# Mutating a minibinder against a DUF305 protein

The target was the DUF305 domain-containing protein from Prochlorothrix hollandica.

Target sequence: MMGVHGHGTMTMDLGPHDATFDLRFIDAMVPHHQGAVVMAQQVLDKSQRSQVRDLAQAIIDAQEQEISQMQQWRQTWYPDASPEAMMYDTVSGRDAPMGDDIHQSMMMREDLGPAGDQFDLRFLQAMIPHHEGALAMAQQVLAKSDRPEMLQLANGILASQQQEIDQMIQWQRDWYPEGR

Starting binder sequence: SDELIERYAERFIEELRKEDPDISPRRIKAVYEFVKFVLRVVEKFRENGLGESYVLSPHYINNIRFFLIFFFGLDEDLFDYFIEILKEFYGER

The two are predicted to dock like this:
């Protein structure tokens, strides 16, 4: 199989260290954050565990603030950029519109189902890999952005979301040993 | 261990290069770092006594699939191969 050949899907290594790397990062990370907020809201609606509800509220608070911050940076740094989210197209070597399907896919949101004893497990199982995606994107910033604001955001994501992954793994161990 | 994680990640990268000989070093590095993040979490699952069913849960598998296929542009055969790598890695002692 030869890699991606312009199937209408982005090739999303977020592209090279160039003038619009930060634009592509923002345009991937904002929908990704929005997906985390959607899942965390389900926790506030359905979870009975105060620890999980506290984490969900913290995710909502932090990630909504980060979304607003990234959107403000986008407007300030790239005032002439398309309102459509941009991605890097490795075939053309240029930025290209992400498109609605890919944009929705970047959210990586899940319907966690009904309240009940297994709801928190479904949240933990969905949010751990979701956080891994955020870490992967933030790691690229350290090599590919020159803006102090971006470096500070990425370092914050790397530290806080790794800590949250560790906590969520511990909760799975404590509450759901042996898969239940 | 970091050495074991790197060895399994390198096995995946060798297959990726075979399937896409023209892949850029930048994309190789991004895929390599993602694969290592995944293997580190799998190692934490094992160290905490969490069974293989957590690694193979639909939630976790679908996230890996999204990143390998949608985000990195790899094909289904490479995704399937990575899942076999995860299973082998989980079974290591």

Structures and outcomes were computed rather than measured, with each effect judged by comparing predicted interfaces.

## 1. Glu19Gln + Ala30Leu

Glu19Gln + Ala30Leu made the starting binder far less likely to bind, by the model. Glu19 had only grazed target Met1, and Ala30 target Gln140. The mutant could not be placed reliably. Leucine may have been too bulky, but neither mutation was tested alone. The starting sequence remained the working design.

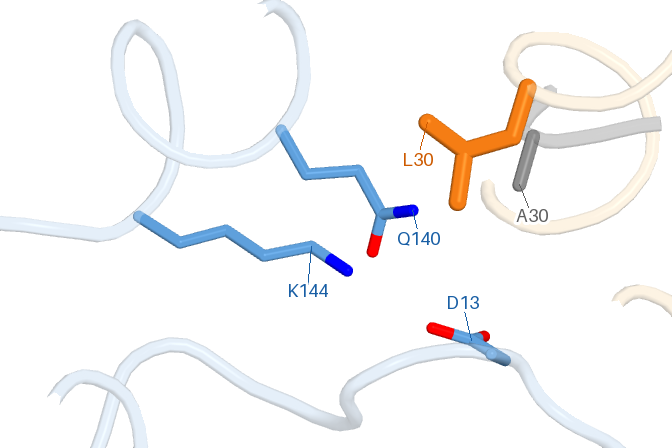
Ala30Leu, with the old side chain gray, the new one orange, and target Asp13, Gln140 and Lys144 blue. Dashes in these pictures mark polar contacts in a single prediction; only those that persist from model to model count as bonds in the text.

## 2. Asn48Glu + Phe71Ser

With Asn48Glu + Phe71Ser, predicted affinity decreased sharply. Asn48 had hydrogen-bonded to target Arg173, while Phe71 had nestled among target Met12, Leu14, Met106 and Met137. No dependable binding arrangement emerged. Serine probably could not fill that hydrophobic patch, although the glutamate may also have contributed.

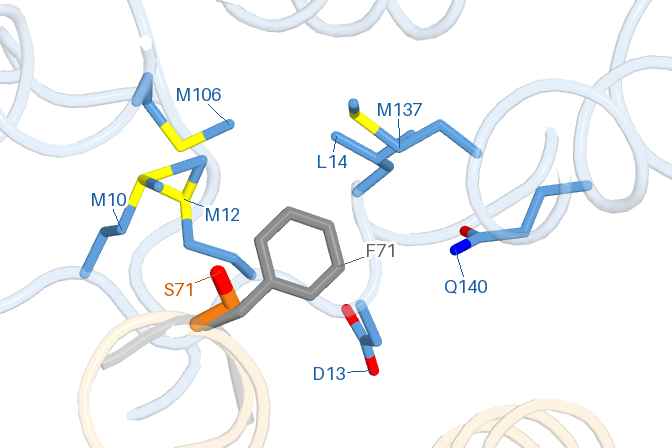
Phe71Ser overlaid on the earlier design's pose, near target Met12, Leu14, Met106 and Met137.

## 3. Phe70His

Phe70His decreased predicted affinity. Phe70, in binder helix 4, had only brushed target Met10, Met12 and Ser105, yet the mutant's placement was uncertain. The nearby methionines may favor a nonpolar neighbor over histidine.

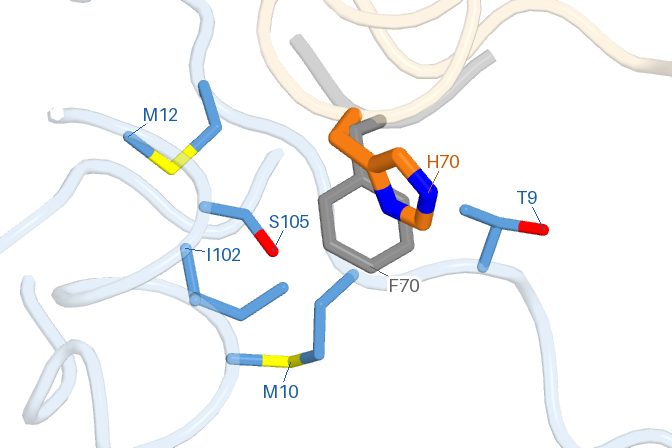
Phe70His beside target Met10, Met12, Ile102 and Ser105.

## 4. Phe37Ile

Phe37Ile greatly increased predicted affinity. This helix 2 position kept its packing against target Leu135 and Ala136 and exchanged target Gln139 for Glu132. The compact, branched side chain perhaps fitted the target helix better than the ring while staying hydrophobic. This mutant became the working design.

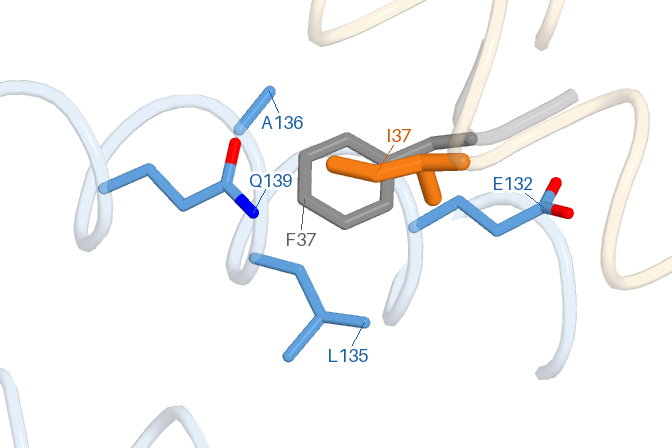
Phe37Ile facing target Glu132, Leu135, Ala136 and Gln139.

## 5. Arg26Gln + Ile37Asn

The Arg26Gln + Ile37Asn mutant was less likely to bind, by the model. Gln26 kept contact with target Pro16 but lost arginine's salt bridge to target Asp13 and its packing against Gly15 and Lys144. Polar Asn37 scarcely reached the surface isoleucine had covered. Either loss could explain the decline.

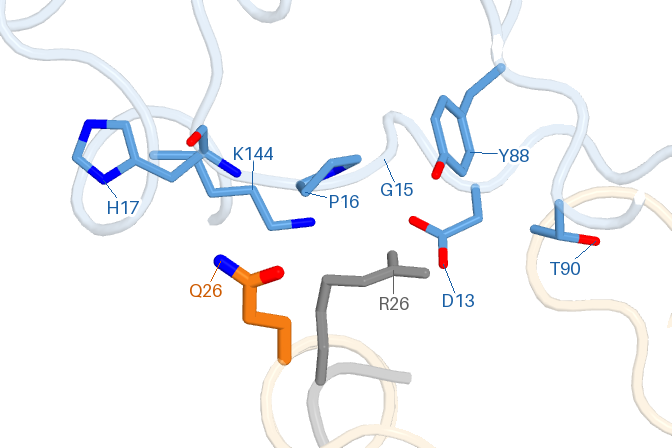
Arg26Gln near target Asp13, Gly15, Pro16 and Lys144.

## 6. Phe72Ile

After Phe72Ile, predicted affinity decreased steeply. The ring had rested against target Asp13, whereas isoleucine only skimmed target Thr11 and Met12. Binder Arg26, Arg27 and Phe66 also lost contacts, suggesting that Phe72 helped position the surrounding interface.

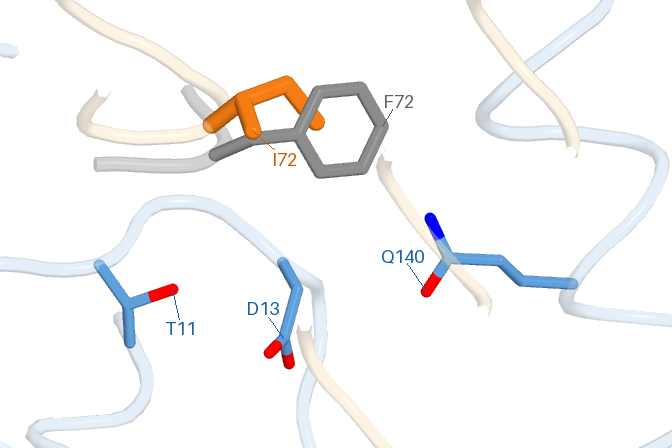
Phe72Ile with target Thr11, Asp13 and Gln140.

## 7. Phe34Leu

Phe34Leu left the binder less likely to bind, by the model. Both side chains touched target Ala136. Elsewhere, binder Arg65 reached target Met1, but binder Phe71 lost its packing and backbone hydrogen bond with target Met12. The ring at position 34 may have supported those interactions indirectly.

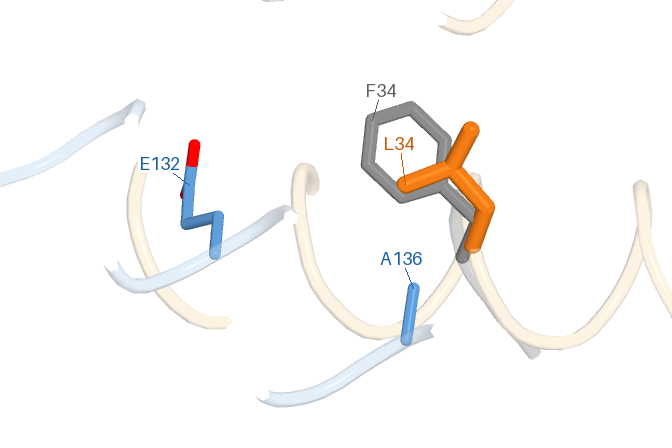
Phe34Leu next to target Glu132 and Ala136.

## 8. Phe66Ile

Phe66Ile brought a large decrease in predicted affinity. Phenylalanine had lain across target Ser105, Met106 and Met108, while isoleucine held no consistent contact, probably for lack of reach. New contacts appeared elsewhere, but binder His59 and Phe71 lost some packing.

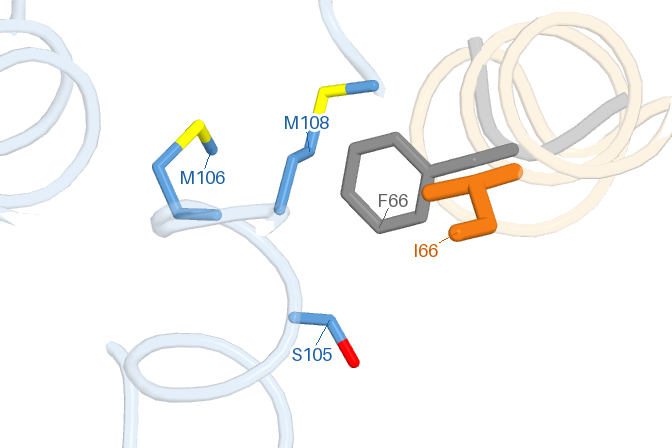
Phe66Ile opposite target Ser105, Met106 and Met108.

## 9. Asn48His

With Asn48His, predicted affinity decreased. Histidine preserved the packing against target Ile169 and Arg173 and added a hydrogen bond to target Gln170. These contacts did not explain the decline.

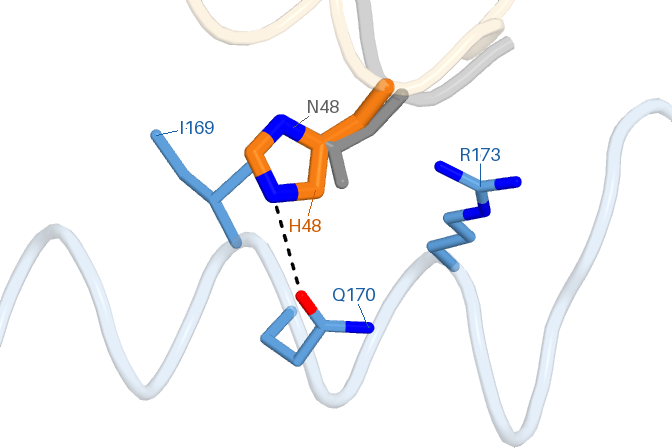
Asn48His alongside target Ile169, Gln170 and Arg173.

## 10. Ser57Asn

The Ser57Asn mutant was less likely to bind, by the model. This binder loop residue went from glancing contact to fuller packing against target Gln125, which offered no clear reason for the setback.

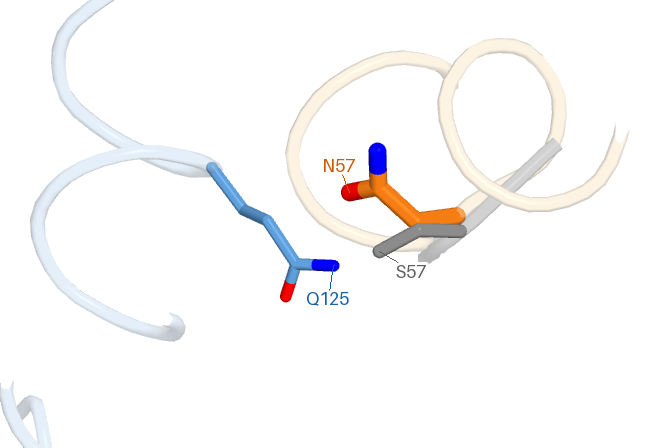
Ser57Asn beside target Gln125.

## 11. Phe70Met

Phe70Met left predicted affinity essentially unchanged. Like phenylalanine, methionine made only light contact with target Met10, Thr11 and Met12. Alongside Phe70His, this suggested that nonpolar character mattered more than a ring. The working design kept Phe70.

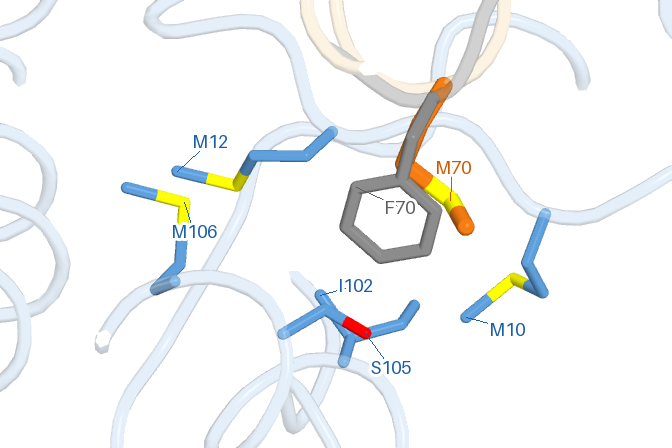
Phe70Met near target Met10, Met12, Ile102 and Ser105.

## 12. Tyr60Arg

Tyr60Arg made the design more likely to bind, by the model. Packing against target Pro129 persisted, and the hydrogen bond to target Glu132 became a salt bridge, so charge pairing plausibly drove the gain. Binder Glu33 also met target Gln139, while binder Phe72 left target Asp13. Arg60 joined Ile37 in the working design.

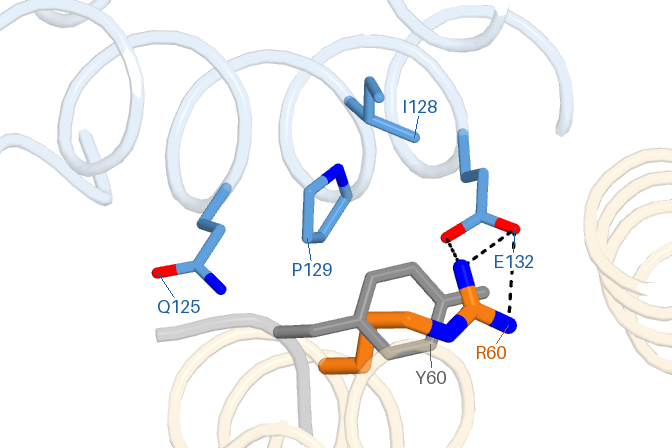
Tyr60Arg with target Gln125, Ile128, Pro129 and Glu132.

## 13. Lys44Arg + Phe71Gln

For Lys44Arg + Phe71Gln, predicted affinity decreased greatly. Arg44 maintained the salt bridge to target Asp166. Gln71 made backbone hydrogen bonds with target Met12 and Asp13 but gave up the ring's packing against Leu14, Met106 and Met137. That hydrophobic loss seemed the likelier cause, though the mutations were not separated.

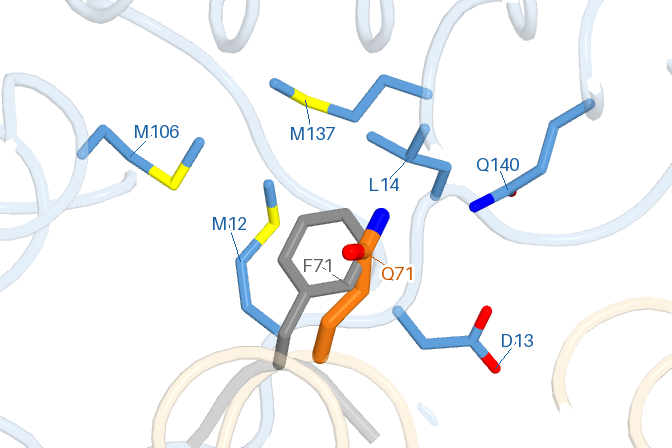
Phe71Gln among target Met12, Asp13, Leu14, Met106 and Met137.

## 14. Phe34Val

The Phe34Val mutant was much less likely to bind, by the model. Valine still touched target Ala136, but binder Arg26 lost its salt bridge to target Asp13 and its contacts with Gly15 and Pro16. As with leucine, a smaller residue here appeared to unsettle the hold on that target loop.

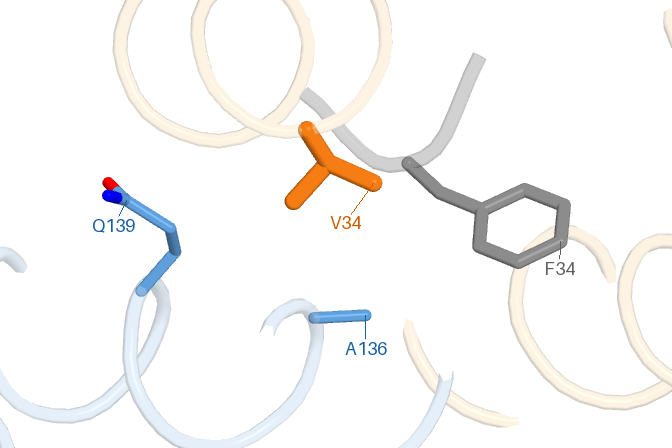
Phe34Val facing target Ala136 and Gln139.

## 15. Arg26Tyr + Asn63Gly

Arg26Tyr + Asn63Gly increased predicted affinity. Tyr26 replaced the salt bridge to target Asp13 with a hydrogen bond and packing, stayed against target Gly15 and Pro16, and removed a positive charge near target Lys144. Gly63 lost asparagine's hydrogen bond to the backbone of target Pro129 and most of its packing, while binder Val41 gained target Ile165. Reduced repulsion or a closer fit may have helped, but neither mutation could be credited alone. Both entered the working design.

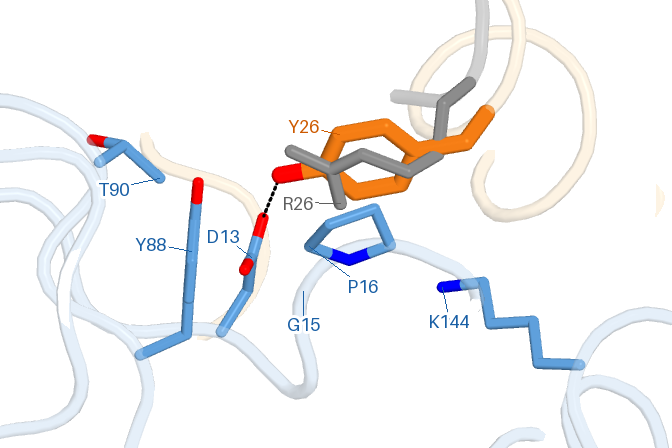
Arg26Tyr near target Asp13, Gly15, Pro16 and Lys144.

## 16. His59Arg

With His59Arg, the design was about as likely to bind, by the model. The hydrogen bond to target Glu110 became a salt bridge, but arginine also approached the target's positive Arg122, and binder Arg60 lost its packing against target Pro129. These effects may have cancelled. His59 was retained.

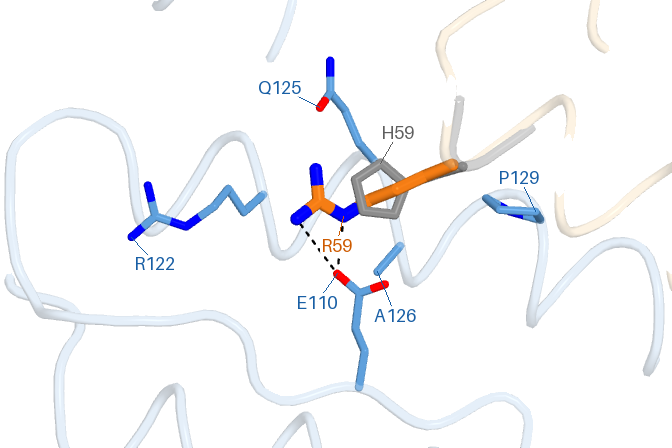
His59Arg beside target Glu110, Arg122, Gln125 and Ala126.

## 17. His59Arg + Phe66Glu

His59Arg + Phe66Glu sharply decreased predicted affinity. Arg59 again paired with target Glu110 close to Arg122. Glu66 lost target Met106 and hardly reached Ser105 or Met108. Since His59Arg alone had been neutral, the damage probably came from replacing a ring with a charge beside these methionines.

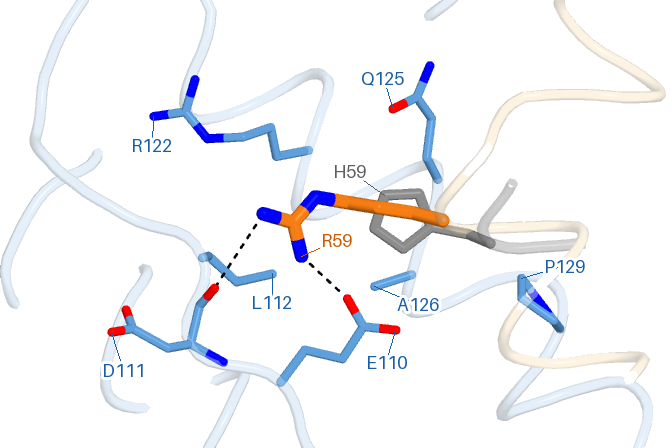
His59Arg in the double mutant, with target Glu110, Asp111, Leu112 and Arg122.

## The final design and what the target wants

The best design carried Arg26Tyr + Phe37Ile + Tyr60Arg + Asn63Gly. It had a confidently predicted interface and was far more likely to bind than the starting design, by the model.

Final binder sequence: SDELIERYAERFIEELRKEDPDISPYRIKAVYEFVKIVLRVVEKFRENGLGESYVLSPHRINGIRFFLIFFFGLDEDLFDYFIEILKEFYGER

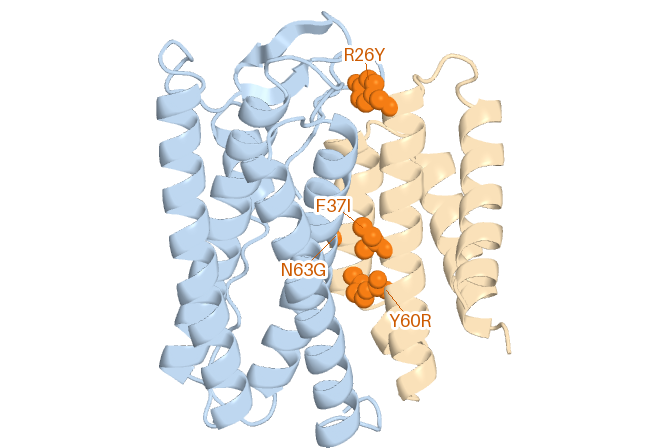
The final complex, with the target pale blue, the binder pale orange and the mutated side chains as orange spheres.

Binder helices 2 and 4 carried most of the interface. On helix 4, the predictions favored phenylalanine at position 66 and, judging from double mutants, at 71, both against the methionine-rich surface around target Met106. Position 70 accepted phenylalanine or methionine, and arginine at 60 complemented target Glu132.

On helix 2, they favored compact, hydrophobic isoleucine at 37 against target Leu135 and Ala136, and tyrosine at 26 beside target Asp13, tested only together with glycine at 63. Lys44 and Asn48 supplied polar links to target Asp166 and Arg173.

The predictions argued against polar residues facing the target's methionines, and against shrinking binder Phe34 or Phe72, despite their modest direct contacts. Extra contact alone did not increase predicted affinity at positions 48, 57 or 59.